Researcher: The target is a cation transporter from Caulobacter.

Target sequence: MAEVRKVLEADPRIDSVAEVLSMHLGPQEILLGVTLDFQDHLTAADIEAASDHFADLIQGVDKRITRVFVRSGRAREAYARRAGG

Starting minibinder: SPLRDYVKANERGGSLPEVEVASMVYDVIKEKVPGANPETAKEFAEIAAGSPKNAKEFVEFIDRVFGQ

Co-folded model of the target and the binder:
């Protein structure tokens, strides 16, 4: 998974990789879900096209990754709940 | 399956609240990957429910992998 994060972080359209989730469906099948913090100037169409491109790139990194789902978002929103504790 | 029905309906312009779609995806994950970590499955369900495209691709992927 570190290789996947490196590939994503290298792209200028990405500010940060907020989350990388993996789920093993079997020894040869990994389902990957990524949450990416896209740069603010990108349109919805830009994000859609970039997401398709990243899904293809990630599958090329590891043949066991048979499907990649990409979502935009920030990990810091998950921490908002802690501040109220 | 309820998720497959949603995907078909969405292609015709139908929609459901994201939380309902996520619940359907989560149920599929529990059925197909019973050993999956529940928190991870829930987070995946939210990602797949985040757009009609993701939900459709999830159904197609499950059908391919598990022979639905």
């Amino acid at each position: 998974m570190a290789e996947v994060r490196k590939v994503l972080e290298a792209d200028p359209r990405i500010d940060s990789v907020a989350e990388v989730l993996s789920m093993h469906l079997g020894p040869q099948e990994i389902l990957l879900g990524v949450t990416l913090d896209f740069q603010d100037h990108l349109t919805a169409a830009d994000i859609e096209a970039a997401s398709d491109h990243f899904a293809d790139l990630i599958q090329g990194v590891d043949k066991r990754i048979t499907r990649v789902f990409v979502r935009s978002g920030r990990a810091r929103e998950a921490y908002a709940r802690r501040a109220g504790g | 399956s309820p998720l497959r029905d949603y995907v078909k309906a969405n292609e015709r312009g139908g929609s459901l609240p994201e939380v309902e779609v996520a619940s359907m995806v989560y149920d599929v994950i529990k059925e197909k990957v019973p050993g999956a970590n529940p928190e991870t499955a829930k987070e995946f369900a939210e990602i797949a429910a985040g757009s009609p495209k993701n939900a459709k691709e999830f159904v197609e992927f499950i059908d391919r992998v598990f022979g639905q």

Modeller: Every structure and binding outcome discussed here is computed, not measured.

Researcher: Would E43Q make the binder hold the target any differently from our baseline, the starting design?

Modeller: No, predicted binding is essentially the same. On binder helix 3, Glu43 sits near the target's like-charged Glu19, while Gln43 rests against target Leu21. Removing the charge brings no evident benefit, so the baseline stays.

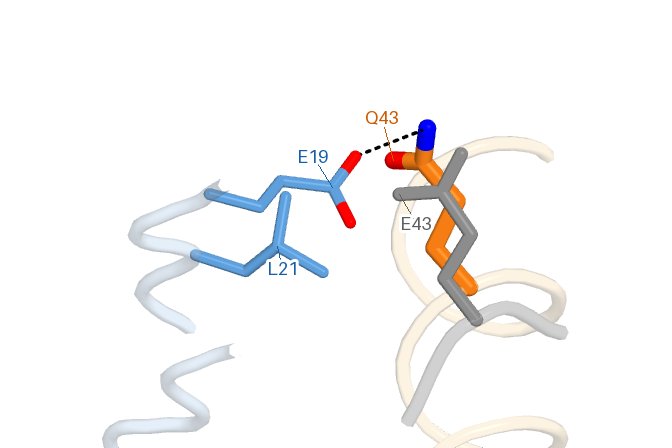
E43Q beside target Glu19 and Leu21, with the old side chain gray, the new one orange and target residues blue. Here and below, any dashes link polar atoms that lie close in one sampled model; the description keeps to bonds found in a majority of the models.

Researcher: With A36R+T40R+F44L+F58Y, is binding tightened or loosened?

Modeller: Loosened, by the look of the prediction. Binder Phe44 on helix 3 normally covers target strand residues Leu21 to Met23 and Leu31 to Gly33, and Phe58 on helix 4 meets target Leu31 and Phe69. The mutant has no reliable pose, so disrupted hydrophobic packing is only an inference.

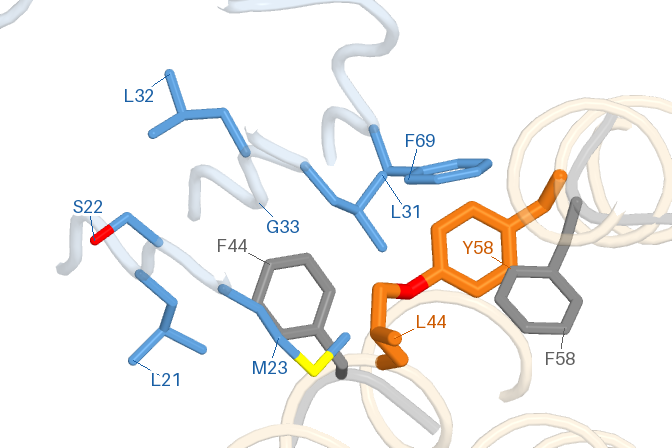
F44L and F58Y laid onto the baseline pose, near target Met23, Leu31 and Phe69.

Researcher: Claim: I29L+F44V+I47T+K53T binds better than the baseline. Agree or disagree?

Modeller: Disagree; it is predicted to bind worse, and cannot be placed with confidence. In the baseline, binder Ile29 touches target Met23, Ile47 lies against target Gly33, Phe69 and Arg71, and Lys53 pairs with target Asp52. Shrinking Phe44, making position 47 polar and removing that charge could all contribute.

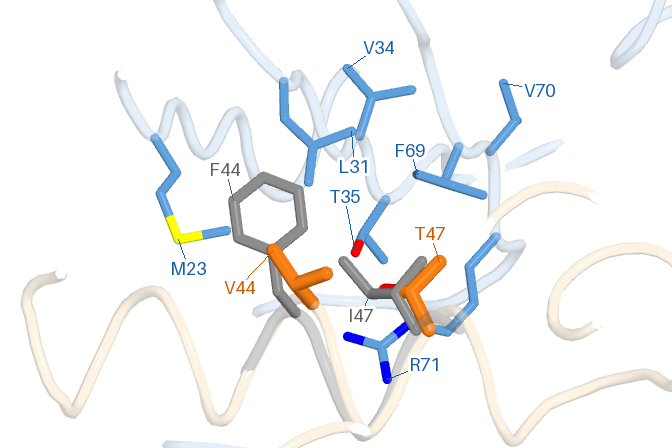
F44V and I47T laid onto the baseline pose, near target Met23, Leu31, Phe69 and Arg71.

Researcher: Judge A36E+F44R+R64L+F66W: does binding drop?

Modeller: Yes, computed binding drops, and no dependable pose emerges. Arg44 would bring a charge into the largely nonpolar target patch that Phe44 covers. That is a plausible cause, though the other edits may share the blame.

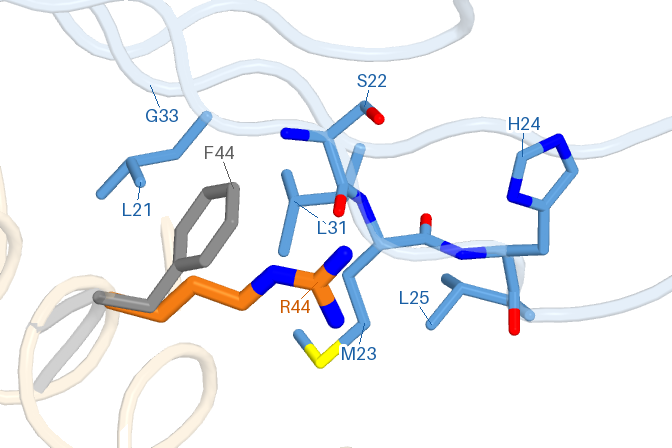
F44R laid onto the baseline pose, among target Leu21, Met23 and Leu31.

Researcher: I'm worried E43Y+I47W might wreck binding. Should I be?

Modeller: No, it seems to leave predicted binding alone. Binder Tyr43 hydrogen-bonds to the target backbone at Val34 and Phe69, and Trp47 does so at Val70 while still touching Phe69. But the pose shifts, and binder Asn54 leaves target Phe69. The gains and losses may cancel, and neither edit is kept.

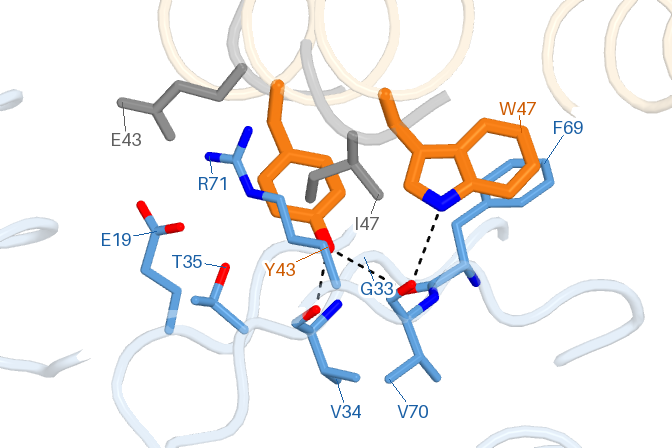
E43Y and I47W with target Val34, Phe69, Val70 and Arg71.

Researcher: Could I47H+E57I boost the binder's affinity?

Modeller: No, it is expected to reduce binding. Binder Ile47 and Glu57 both lean on target Phe69 in the baseline. A more polar histidine may suit that surface poorly, but the mutant's pose is too uncertain to tell.

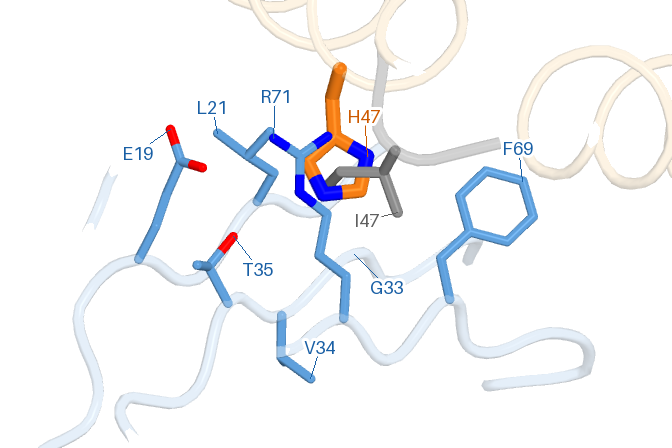
I47H with target Gly33, Phe69 and Arg71.

Researcher: Would E57Y alone make any difference?

Modeller: No, essentially none is predicted. On binder helix 4, Tyr57 keeps the glutamate's contact with target Phe69 and adds one with Arg67. The extra contact apparently adds little, and the baseline stands.

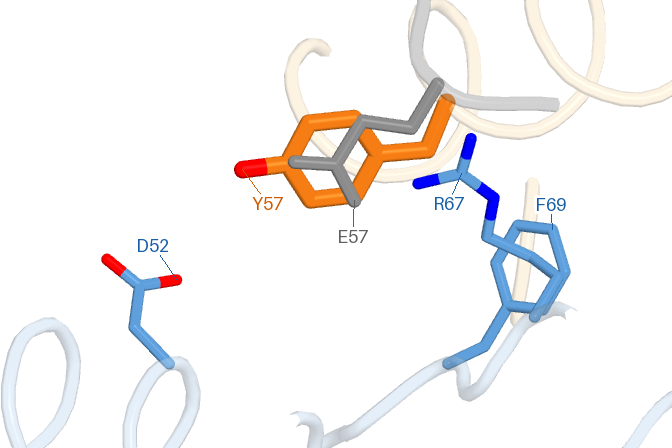
E57Y with target Asp52, Arg67 and Phe69.

Researcher: With F61E, is binding tightened or loosened?

Modeller: Greatly tightened, according to the prediction. Phe61 on binder helix 4 lies against target Leu25, Leu31 and Arg67. Glu61 still touches the latter two, and adds a salt bridge to Arg67 and a hydrogen bond to target Thr66. A carboxylate probably satisfies this polar spot as a phenyl ring cannot. Binder Glu18 and Val19, on helix 2, also gain contact with target Tyr79. This mutant becomes the baseline.

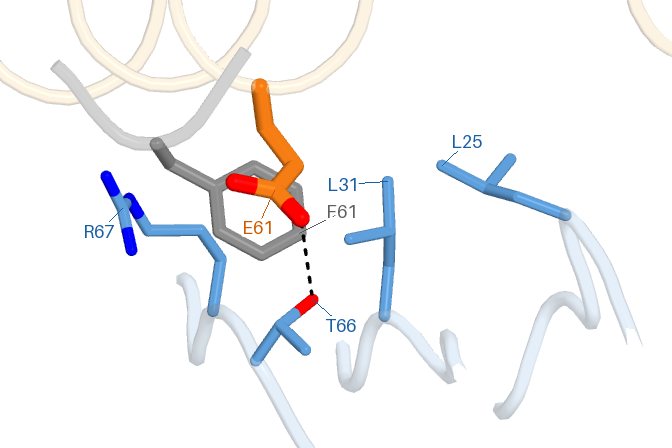
F61E with target Leu25, Leu31, Thr66 and Arg67.

Researcher: Claim: E18S+E57R improves on that baseline. Agree or disagree?

Modeller: Disagree; modelled binding is worse. Binder Ser18 gives up the glutamate's packing against target Tyr79 and its salt bridge to Arg82, and binder Val19 and Ala22 also leave Tyr79. Arg57 pairs with target Asp52 but sits beside the positive Arg67. Either the helix 2 losses or that repulsion could be responsible.

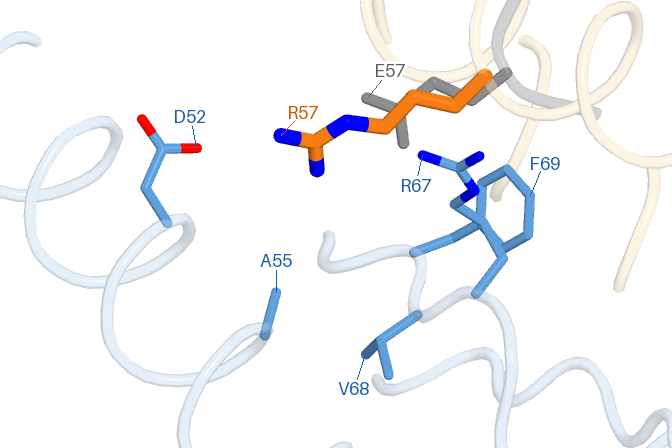
E57R with target Asp52, Arg67 and Phe69.

Researcher: Judge E18D+N54E+F58L+R64E: does binding drop?

Modeller: Yes, it drops in the prediction. Binder Asp18 and Glu54 preserve their predecessors' contacts, and position 64 hardly engages the target either way. Leu58 keeps target Phe69 but no longer reaches Leu31, which makes the smaller side chain a suspect, though it is not isolated.

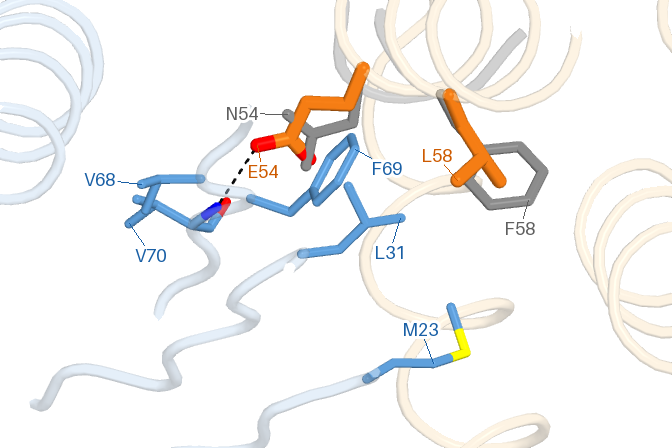
N54E and F58L with target Leu31, Phe69 and Val70.

Researcher: I'm worried D27K+N54Q+E61Y+D63E might wreck binding. Should I be?

Modeller: Yes, binding is predicted to worsen. Binder positions 27 and 63 make no lasting contact, and Gln54 behaves like the asparagine. Tyr61 still hydrogen-bonds to target Thr66 but cannot form the salt bridge with Arg67, suggesting that the charge matters.

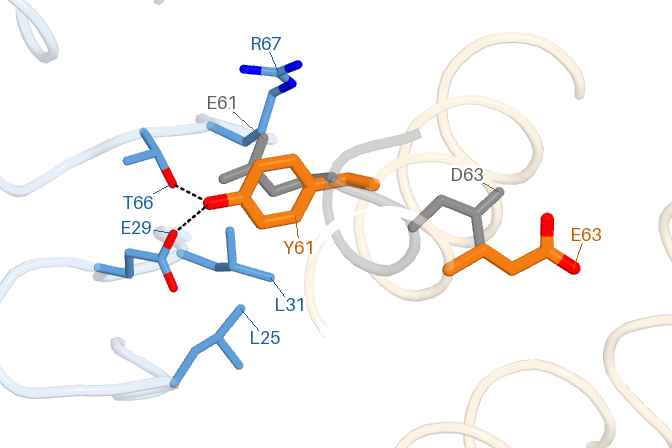
E61Y and D63E with target Leu25, Leu31, Thr66 and Arg67.

Researcher: Could E43Y+A48V boost affinity?

Modeller: Yes, it likely does, going by the prediction. Binder Tyr43 packs against target Glu19, Leu21 and Arg71 and hydrogen-bonds to the backbone from Gly33 to Thr35. Also on helix 3, Val48 reaches target Phe69, where alanine makes no steady contact. Either edit could help, and although helix 2 loses contacts with target Tyr79 and Ala83, both join the baseline.

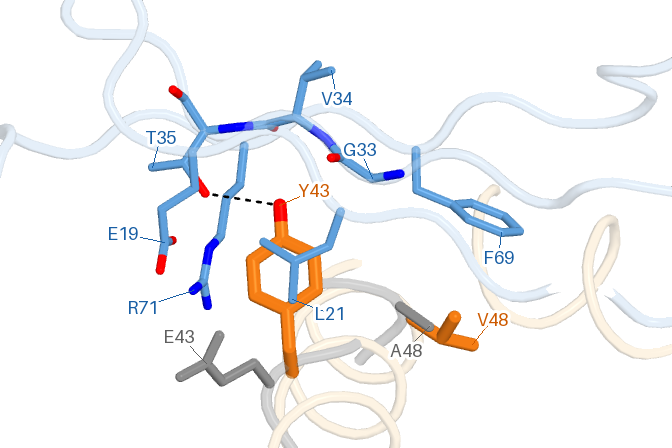
E43Y and A48V with target Glu19, Gly33, Thr35 and Phe69.

Researcher: Would I47P+R64L bind any differently from that baseline?

Modeller: Yes, far more weakly, as modelled. Binder Ile47 spans target Phe69, Val70 and Arg71, whereas Pro47 meets only Gly33, and binder Tyr43 loses contacts too. Proline lacks a backbone amide hydrogen and may distort helix 3. Binder Arg64 only grazes the target, so its replacement seems the lesser factor.

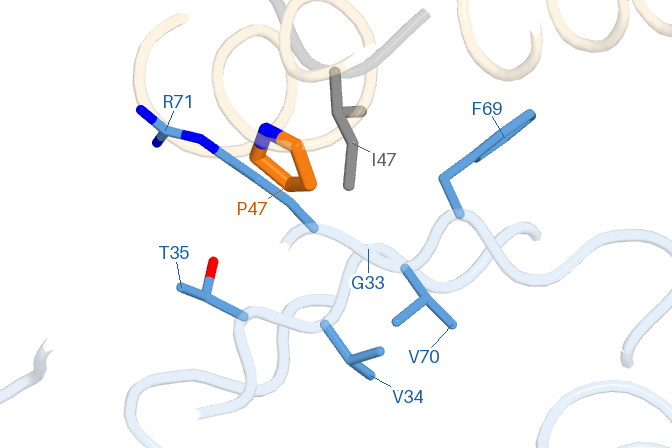
I47P with target Gly33, Phe69, Val70 and Arg71.

Researcher: With T40Y+V65H, is binding tightened or loosened?

Modeller: Loosened, the prediction suggests. Binder Tyr40 hydrogen-bonds to the backbone of target Ser22, which threonine only brushes. His65 keeps valine's contacts with target Leu25 and Glu29 and hydrogen-bonds to both. These gains do not explain the result, but binder Tyr43 loses its hold on target Glu19, Leu21 and the Gly33 backbone, which may outweigh them.

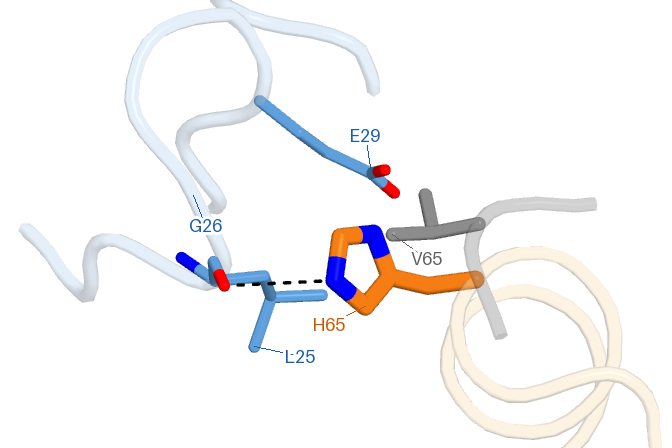
V65H with target Leu25, Gly26 and Glu29.

Researcher: Claim: F44Y+R64K is a better binder than the baseline. Agree or disagree?

Modeller: Disagree; it is computed to bind far worse. Binder Lys64 has no stable contact. Tyr44 hydrogen-bonds to the target backbone at Leu21, Leu31 and Gly33, but loses phenylalanine's packing on Ser22, Leu32 and Gly33. Perhaps burying a hydroxyl here costs more than its bonds repay.

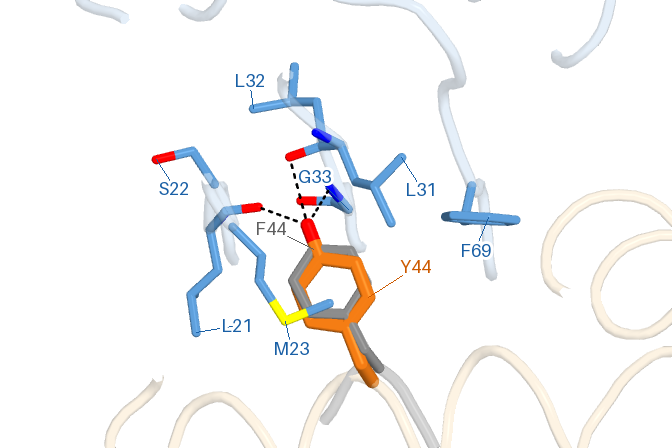
F44Y among target Leu21, Met23, Leu31 and Gly33.

Researcher: Judge R12K+Y43E+G50A+N54Q: does binding drop?

Modeller: No, predicted binding climbs. Binder Gln54 keeps target Phe69 and adds a hydrogen bond to the Val70 backbone, while helix 2 regains target Tyr79 and Ala83. Glu43 gives up the tyrosine's bonds and again sits near target Glu19. Binder Lys12 has no steady contact, and Ala50 only skims target Arg71, though it may stabilize helix 3. No single edit can take the credit, and all enter the baseline.

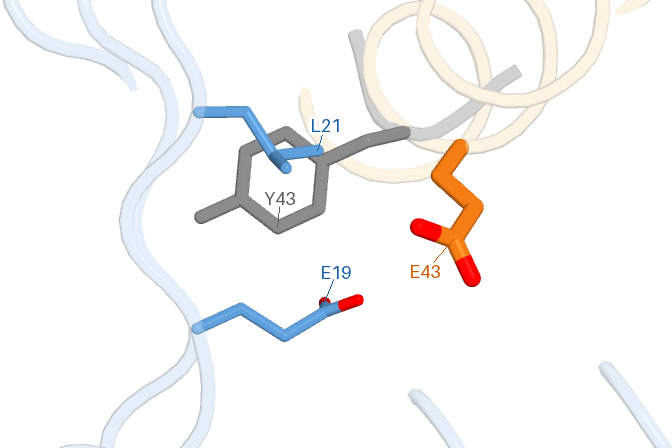
Y43E near target Glu19 and Leu21, with the old binder laid onto the new pose.

Researcher: I'm worried V19W might wreck binding. Should I be?

Modeller: No, modelled binding seems unaffected. Binder Val19 touches Tyr79 and Ala83 on a target helix, and Trp19 touches only Tyr79. The bulk appears tolerated but unhelpful, so valine stays.

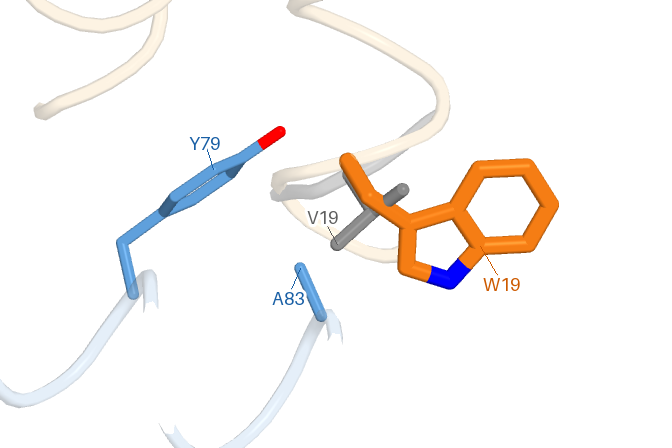
V19W with target Tyr79 and Ala83.

Researcher: Could E46W+K53R+Q54V+E61S boost affinity?

Modeller: No, a large reduction is predicted. The binder loses salt bridges from Glu46 to target Arg71, from Lys53 to target Glu48 and Asp52, and from Glu61 to target Arg67. Hydrogen bonds to target Thr66 and Val70 go too. New salt bridges elsewhere apparently cannot compensate.

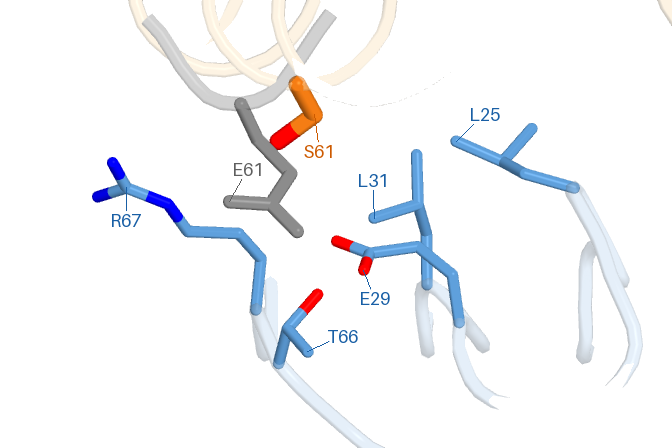
E61S with target Leu31, Thr66 and Arg67.

Researcher: Would F44I+E46R bind any differently from the baseline?

Modeller: Yes, more weakly in the prediction. Binder Ile44 reaches only target Leu21 and Ser22, giving up most of phenylalanine's footprint. Arg46 cannot keep the salt bridge to target Arg71, and helix 2 loses contacts with target Tyr79 and Ala83. Both edits may contribute.

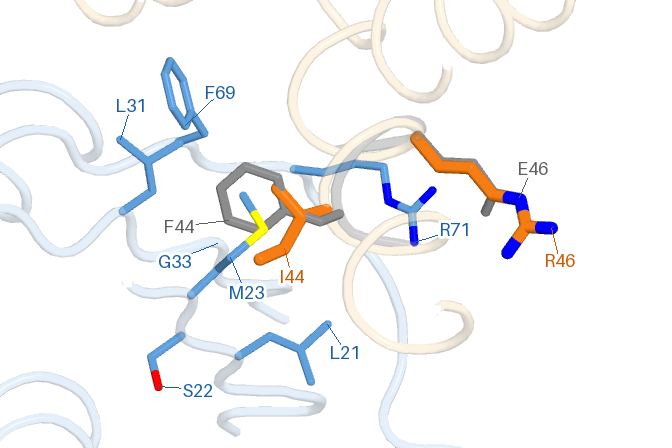
F44I and E46R with target Leu21, Ser22, Phe69 and Arg71.

Researcher: Which design comes out best overall?

Modeller: The one carrying R12K+A48V+G50A+N54Q+F61E, with position 43 back at glutamate. It is predicted to bind far better than the start, with a confidently modelled interface.

Final sequence: SPLRDYVKANEKGGSLPEVEVASMVYDVIKEKVPGANPETAKEFAEIVAASPKQAKEFVEEIDRVFGQ

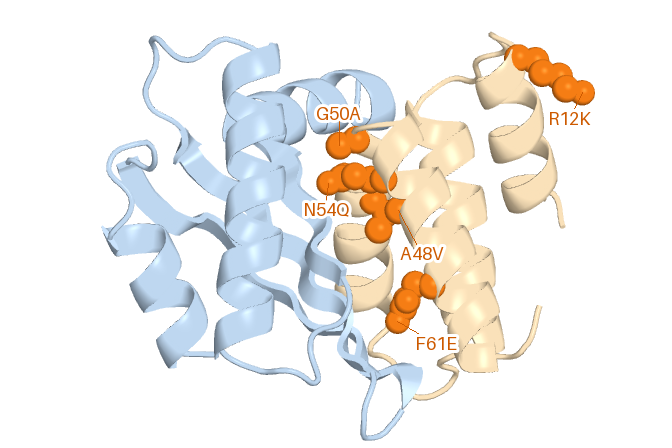
The final complex, with the target pale blue, the binder pale orange and side chains that differ from the start as orange spheres.

Researcher: What does this target want from a binder?

Modeller: The predictions favor a nonpolar core against the target's strands. Binder Phe44 covers target Leu21, Met23 and Leu31, while binder Ile47, Val48 and Phe58 surround target Phe69. Every mutant replacing Phe44 or Phe58 fares worse, though always alongside other edits.

Around that core, they favor matched charges and hydrogen bonds. The clearest case is binder Glu61, facing target Arg67 and Thr66. Less directly supported are binder Glu46 opposite target Arg71, Lys53 opposite target Glu48 and Asp52, a hydrogen-bonding side chain at 54 for the target's Val70 backbone, and helix 2 resting on target Tyr79.

They argue against a smaller, charged or hydroxyl-bearing residue at binder position 44, against proline, threonine or histidine at 47, and against losing the negative charge at 61. Larger aromatics at 19 or 57 bring no predicted gain, and extra hydrogen bonds are no guarantee when existing packing is lost.